Nanobody variants against a STAS domain-containing protein from Nitrospirota

Target, the STAS domain-containing protein: MMTEPSGTNTPQAQAENPRHLAPIGDLSIFEAGEFKEALVKLMANEGLVSLDLSNVDRVDTAAIQLMLAARKQARMLVMGIPEDLQDKLKQLGFTGQLSE

Starting nanobody: AVQLQASGGGFVQPGGSLRLSCAASGFTFSRAFMGWFRQAPGKEREFVSAILSRDGNTYYADSVKGRFTISRDNSKNTVYLQMNSLRAEDTATYYCARFSKFALLGPGSGDGVDVWGQGTQVTVSS

The two are predicted to dock like this:
């Protein structure tokens, strides 16, 4: 007659909210406003979110500061960090601060 | 001008297959994240699939996993959706989409679309 579906209450509460941000191209002062807005939307989610930098070309200091600030305010997995950004982070003394 | 032209829709029986194509112009296609959405009559537009630019990573709605395959051919500026084992519930207008460069991605990510193509109708019926 009636069948009871198995209950699944683990992370099903509106998983429709995207938890992944993958910027394309430059993250410079000219993009900082839009990048900040995207980061704020990403951080509105509870729990772990992800930021994939593998499609990013150039990153300036403004974008680095935005990303560092976001990591202080949310659990954020940062992946795909380009060599250029790795070098800048090392030069600024932040080795490992984005990637963990 | 940015344009996305979807094609390949049609009438098919349950269990059948169709391949949708979406030709893109007006932007650097190889760097763009592309996807497919669908809208059945009386329902909200819903995410079907997305394909990222560099590594070709793909995302699928649970309802289509294992039956649909998204792919792209950067030499032809075209994204495809291979739809197998079609069911009546797959009946919808299918829309090709380009995600913005700061799009939040994943299931339910229609808010991250900055260009919509014209739809192509897929009808699955006996």
């Amino acid at each position: 007659m009636m069948t009871e579906p198995s209950g699944t209450n683990t992370p099903q509460a509106q998983a429709e909210n995207p938890r992944h941000l993958a910027p394309i191209g430059d993250l410079s002062i000219f993009e900082a406003g839009e990048f900040k807005e995207a980061l704020v939307k990403l951080m509105a989610n509870e729990g772990l979110v992800s930021l994939d930098l593998s499609n990013v070309d150039r990153v300036d200091t403004a974008a680095i500061q935005l990303m560092l600030a976001a990591r202080k305010q949310a659990r954020m997995l940062v992946m795909g960090i380009p060599e250029d950004l790795q070098d800048k982070l090392k030069q600024l003394g932040f080795t490992g601060q984005l990637s963990e | 001008a940015v344009q996305l032209q979807a094609s390949g829709g049609g009438f098919v029986q349950p269990g059948g297959s169709l391949r949708l194509s979406c030709a893109a112009s007006g932007f650097t296609f190889s760097r763009a994240f592309m996807g497919w959405f669908r809208q059945a009559p009386g329902k909200e537009r819903e995410f079907v699939s997305a394909i990222l630019s560099r590594d070709g990573n793909t995302y699928y709605a649970d309802s289509v996993k294992g039956r649909f395959t998204i792919s792209r051919d950067n030499s032809k500026n075209t994204v495809y959706l291979q739809m197998n084992s079609l069911r009546a519930e797959d009946t919808a207008t299918y829309y090709c989409a380009r995600f913005s460069k700061f799009a939040l991605l994943g299931p339910g990510s229609g808010d991250g679309v900055d260009v919509w193509g014209q739809g192509t109708q897929v009808t699955v019926s006996s």

The site includes the target's strand from Arg19 to Leu21, the loops on either side of it, a helix face from Glu31 to Leu42, and a polar loop from Ser54 to Asp57. The nanobody meets it with three binding loops, CDR1, CDR2 and CDR3. Numbering runs sequentially along each chain and follows no antibody scheme.

All structures and binding effects here are computed from models, and none is measured. Each step changes the binder and is compared with the template, the best design so far, initially the starting nanobody. Residues belong to the binder unless identified as the target's.

Step 1. Is the predicted effect of Leu105Gln on affinity enhancing, neutral or detrimental?

Result: Strongly detrimental. Leu105 in CDR3 rests against target His20, and their backbones share a hydrogen bond. With glutamine, the binder has no reliable placement. Glutamine could make the same backbone bond, so the side chain probably matters too.

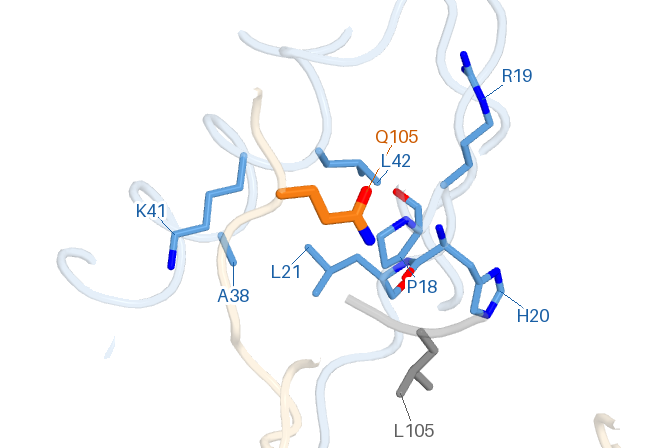
Leu105Gln is overlaid on the template's pose near target His20, with the old side chain gray, the new one orange and target residues blue. Dashes in these pictures mark polar contacts in a single prediction; only those that persist from model to model count as bonds in the text.

Step 2. Is a variant with Arg31Ile, Arg54Glu and Lys101Tyr predicted to outperform the template?

Result: No, it underperforms by far. In the template, Arg31 in CDR1 forms a salt bridge with target Asp57, Arg54 in CDR2 hydrogen-bonds to the backbone of target Ser54, and Lys101 in CDR3 to that of target Ile24 and Asp26. No dependable pose remains. Removing positive charges near acidic residues may hurt, but no single change can be blamed.

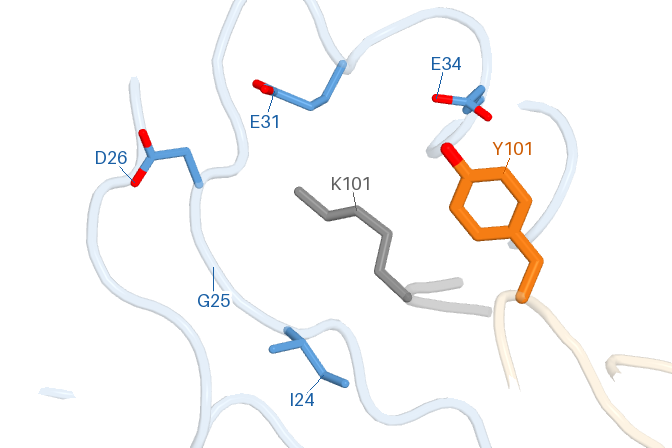
Lys101Tyr is overlaid on the template's pose near target Ile24, Asp26 and Glu31.

Step 3. Do Arg31His, Leu105Ile and Pro107Ile give better predicted affinity than the template has?

Result: No, about equal. The pose shifts, His31 lacks arginine's bonds to target Asn55 and Asp57, and Leu104 leaves target Pro18. Ile107 loses proline's faint contact with target Glu16. Ile105 keeps both the packing and the backbone bond with target His20, suggesting that another branched hydrophobic residue can serve here.

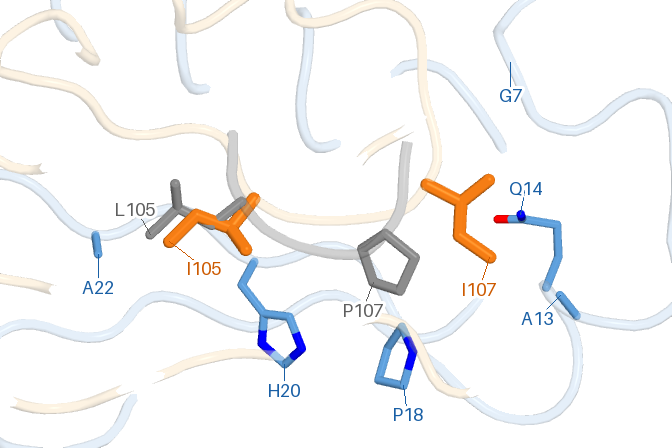
Leu105Ile and Pro107Ile are shown with target Pro18, His20 and Ala22.

Step 4. True or false: Phe33Trp, Lys101Ile and Leu105Met together boost modelled affinity?

Result: False; it falls sharply. Phe33 in CDR1 lies against target Ala22, Ile24 and Asn55, while Lys101 and Leu105 bond to the target's backbone. The variant cannot be placed with confidence. Crowding by tryptophan and loss of lysine's amine are both possible causes.

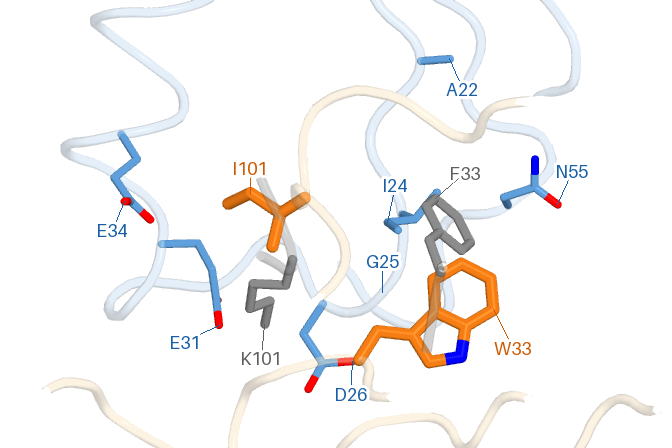
Lys101Ile and Phe33Trp are shown with target Ala22, Ile24, Asp26 and Asn55.

Step 5. Do Ala32Ser, Ala103Met and Leu104Phe leave predicted binding unchanged?

Result: No, it drops steeply, and the pose becomes uncertain. In the template, Ala32 has no stable contact, Ala103 grazes target His20 to Ala22, and Leu104 in CDR3 sits among target Pro18, Leu21, Lys41 and Leu42. The larger CDR3 side chains may not fit by the strand and helix.

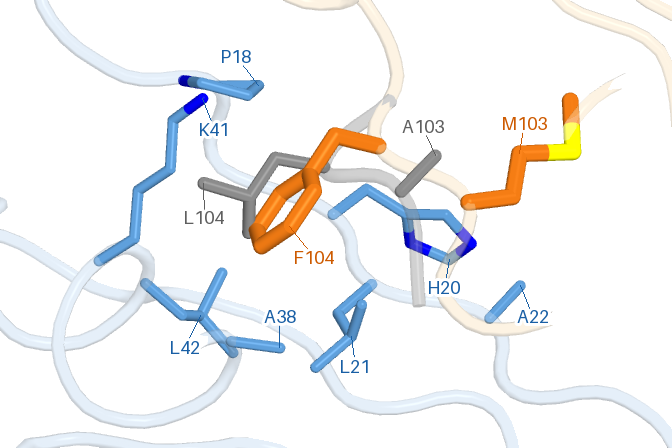
Leu104Phe and Ala103Met are shown with target Pro18, Leu21, Lys41 and Leu42.

Step 6. Are Arg31Ile, Lys101Gly and Ala103Asn tolerated without loss of predicted affinity?

Result: No, much is lost, and no convincing pose emerges. Isoleucine cannot form Arg31's salt bridge with target Asp57, glycine has no side chain to lay against target Ile24, and asparagine adds a polar group where Ala103 skims the strand. Any of these could contribute.

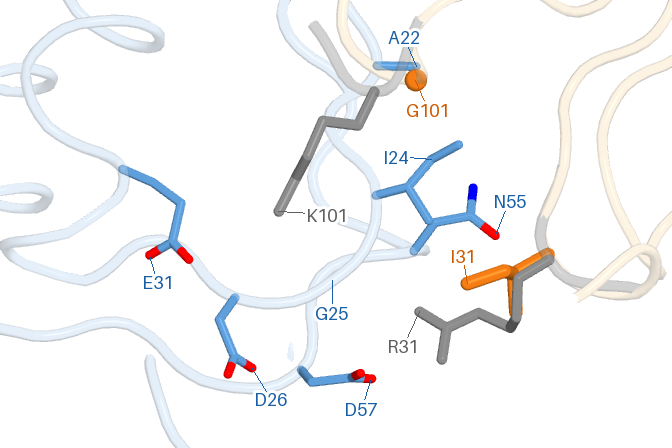
Lys101Gly and Arg31Ile are overlaid on the template's pose near target Ile24, Asp26 and Asp57.

Step 7. Does Leu104Ala count as enhancing, neutral or detrimental for computed affinity?

Result: Highly detrimental, with no reliable pose. Alanine is probably too short to fill the space leucine occupies among target Pro18, Leu21, Lys41 and Leu42. Made alone, this change points to Leu104 as a hydrophobic anchor.

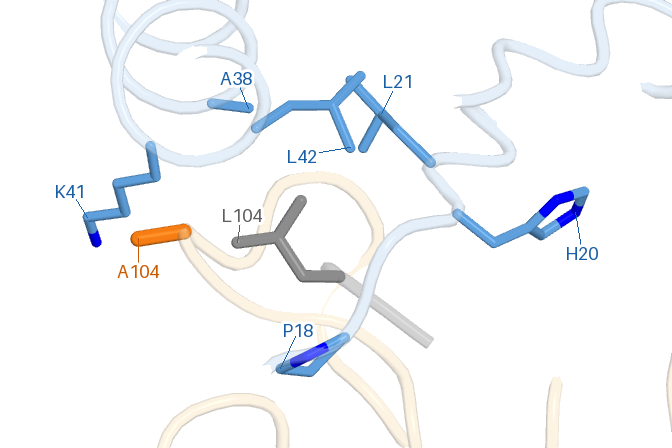
Leu104Ala is overlaid on the template's pose near target Pro18, Leu21, Lys41 and Leu42.

Step 8. Is the Leu105Asp variant expected to outperform the template in binding?

Result: No, it underperforms, and its placement is uncertain. Aspartate puts a charge where leucine covers target His20. The penalty is smaller than glutamine's, but both results suggest that polar side chains suit this position poorly.

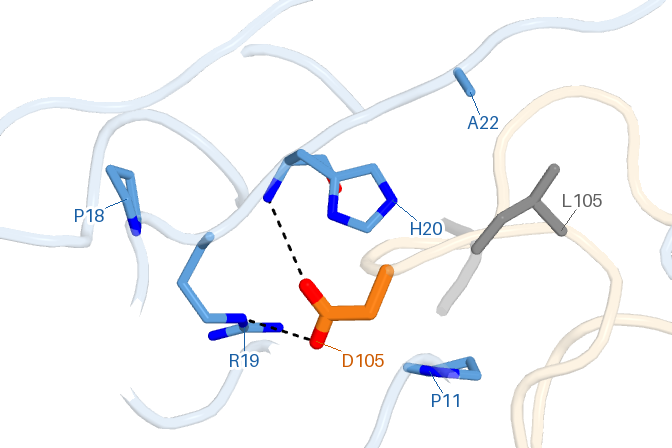
Leu105Asp is shown with target Pro18, Arg19 and His20.

Step 9. Does Ser100Gly give better predicted affinity than the template has?

Result: Yes, better, and this variant becomes the template. Ser100 in CDR3 has no lasting contact, and glycine only brushes target Ile24, so the contacts explain little. Glycine may let the loop settle more easily beside Lys101.

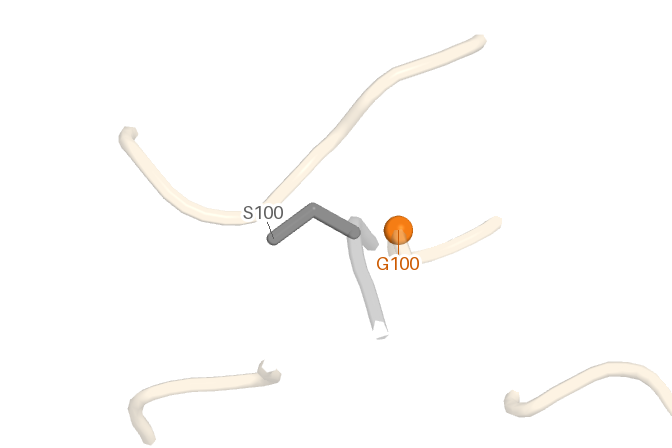
Ser100Gly is shown, with no target residue near enough to draw.

Step 10. True or false: Leu52Asn, Ser53Ile and Leu104Ala together raise predicted affinity?

Result: False; it goes far down, with no trustworthy pose. In the template's CDR2, Leu52 leans on target Ala22 and Ser53 hydrogen-bonds to target Asn55. Leu104Ala is damaging alone in step 7, so this result says little about the CDR2 changes.

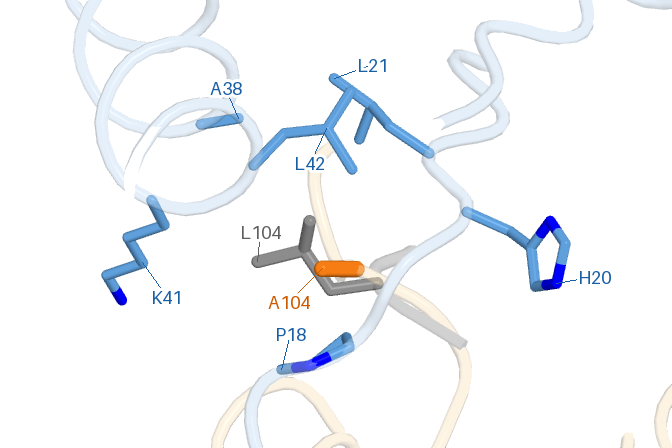
Leu104Ala is overlaid on the template's pose near target Leu21, Lys41 and Leu42.

Step 11. Does Asp111Tyr leave modelled binding unchanged?

Result: No, it goes up, and Tyr111 joins Gly100 in the template. Asp111 in CDR3 makes no consistent contact, whereas tyrosine lies against Ala38 and Lys41 on the target's helix. This packing apparently outweighs losses elsewhere: Leu52 leaves target Ala22, Phe102 leaves target Ala38, and Lys101 loses a hydrogen bond to target Ile24.

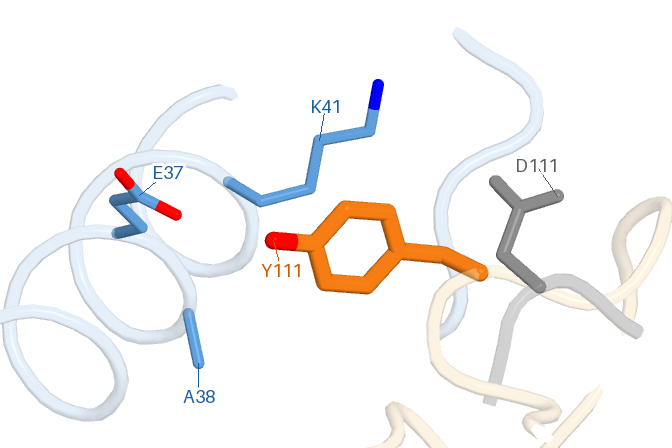
Asp111Tyr is shown with target Glu37, Ala38 and Lys41.

Step 12. Is Phe102Ile tolerated without loss of computed affinity?

Result: No, the loss is large. Phe102 in CDR3 nestles among target Pro23, Leu27, Glu31, Glu34 and Phe35. In a shifted pose, isoleucine reaches only target Leu21, Glu34 and Phe35, although Lys101 gains contact with target Glu31. The broad ring seems better able to span loop and helix.

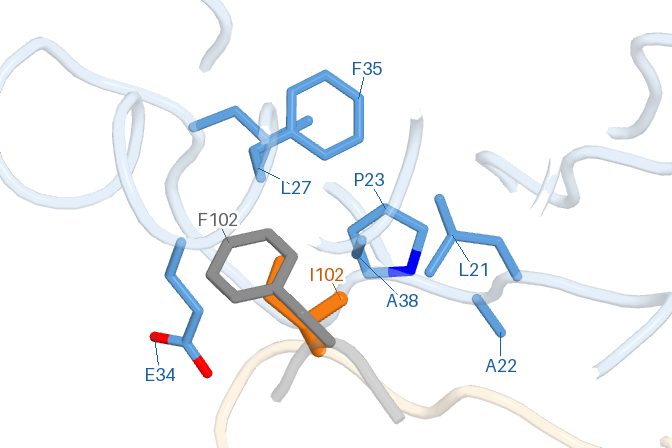
Phe102Ile is shown with target Pro23, Leu27, Glu34 and Phe35.

Step 13. Is the combined predicted effect of Phe33Leu, Ser109Ala and Tyr111Asp enhancing, neutral or detrimental?

Result: Enhancing, and all three enter the template, restoring Asp111. Leu33 keeps contact with target Ala22 and Ile24 but not Asn55. Ala109 meets target Pro18, where serine had no regular partner, and Leu52 now lies against target Ala22 and Asp52. These nonpolar contacts may offset the loss of tyrosine's helix packing, though the credit cannot be divided.

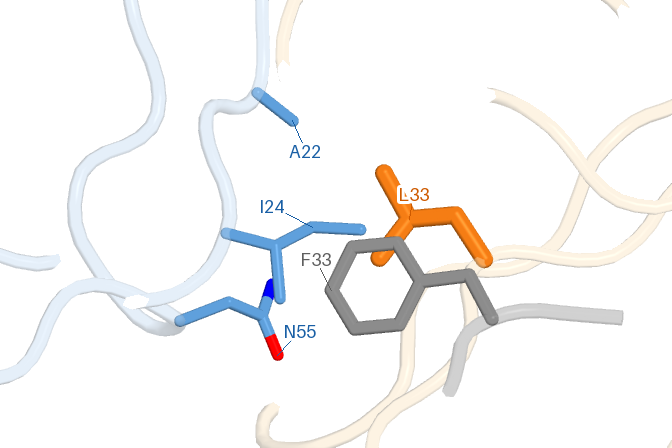
Phe33Leu is shown with target Ala22, Ile24 and Asn55.

Step 14. Is it fair to say that Asp55Arg outperforms the template in predicted binding?

Result: No, it is on par and is not kept. Asp55 in CDR2 sits near the like-charged target Asp52 and hydrogen-bonds to target Ser54. Arginine engages neither, so relief from repulsion and loss of the bond may cancel.

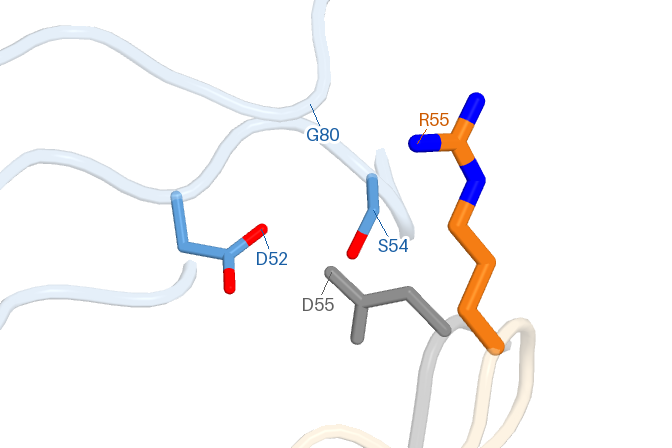
Asp55Arg is shown with target Asp52, Ser54 and Gly80.

Step 15. Does Gly112Tyr give better modelled affinity than the template has?

Result: No, poorer. Gly112 in CDR3 has no stable contact, and tyrosine only grazes target Pro18 and Lys41. Phe102 trades target Glu31 for Ala38, Ala103 gains a backbone bond to target Ala22, and Lys101 loses its packing against target Ile24. The loop may prefer glycine's flexibility.

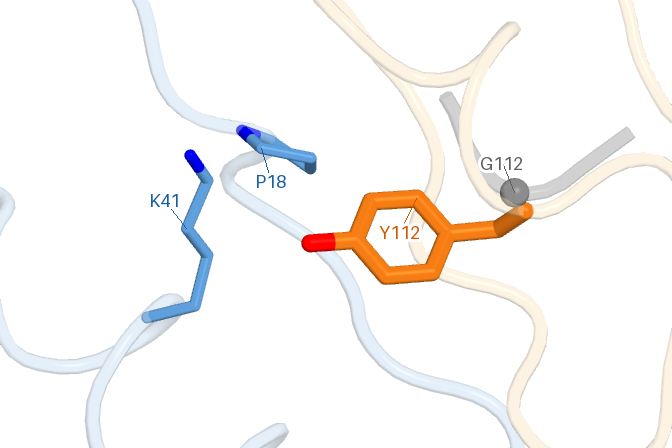
Gly112Tyr is shown with target Pro18 and Lys41.

Step 16. True or false: Gly110Glu is expected to boost affinity?

Result: False; predicted affinity goes down. Neither residue at this CDR3 position holds a contact with the target. The shifts elsewhere match those in the neutral step 14, so contacts do not explain the loss. Added negative charge or reduced backbone freedom might.

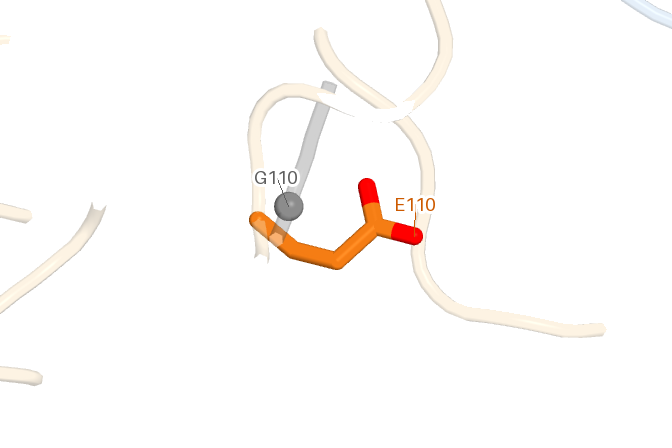
Gly110Glu is shown, with no target residue close enough to appear.

Step 17. Does Pro107Val leave predicted binding unchanged?

Result: Yes, essentially, and the template stays. Valine presses against target Glu16, Asn17 and Pro18, which proline only skims. Phe102 and Ala103 also gain contacts, but Leu104 loses target Leu42. Extra contact need not mean a better design.

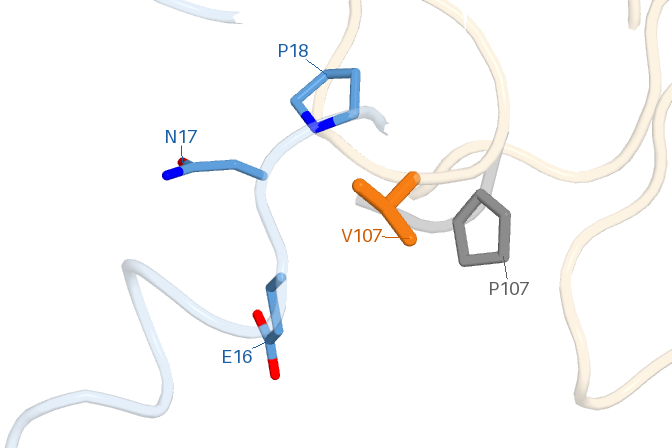
Pro107Val is shown with target Glu16, Asn17 and Pro18.

Step 18. Are Tyr59Ser, Phe102Val and Leu105Tyr tolerated without loss of predicted affinity?

Result: No, it falls heavily, and the pose is unresolved. In the template, Tyr59 in CDR2 rests on target His20, Leu105 pairs with the backbone of target Arg19 and His20, and Phe102 spans loop and helix. Step 12 makes loss of the Phe102 ring a plausible cause, though it is not isolated here.

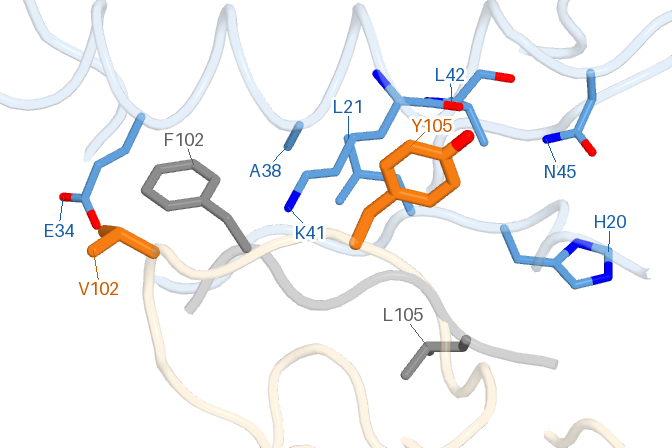
Phe102Val and Leu105Tyr are overlaid on the template's pose near target His20, Leu21, Glu34 and Ala38.

The best design in the series is that of step 13: AVQLQASGGGFVQPGGSLRLSCAASGFTFSRALMGWFRQAPGKEREFVSAILSRDGNTYYADSVKGRFTISRDNSKNTVYLQMNSLRAEDTATYYCARFGKFALLGPGAGDGVDVWGQGTQVTVSS

It carries Phe33Leu, Ser100Gly and Ser109Ala. Its predicted binding is far better than the starting nanobody's, and its interface is modelled with moderate confidence.

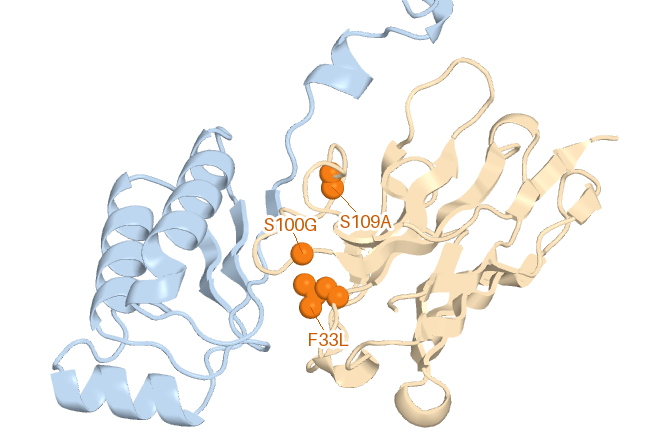
The whole final complex is shown with the target pale blue, the binder pale orange and side chains that differ from the start as orange spheres.

What does this target want from a binder? The predictions favor a CDR3 with an aromatic ring at 102, between the target's loop and helix, and leucine at 104, against target Leu21 and Leu42. They favor a branched hydrophobic residue at 105, whose backbone pairs with the target's strand, and glycine at 100, 110 and 112.

Other preferences rest on contacts and combined changes, so they are less certain. In the best model, Arg31 and Arg54 form salt bridges with target Asp57, as Lys101 does with target Glu31, and Ser53 hydrogen-bonds to target Asn55. Leu33, Leu52, Tyr59 and Ala109 supply the surrounding packing.

The predictions leave room for variation at 55 and 107. They argue against shrinking the anchors at 102 and 104, putting glutamine or aspartate at 105, placing glutamate at 110 or tyrosine at 112, and removing several interface positive charges at once.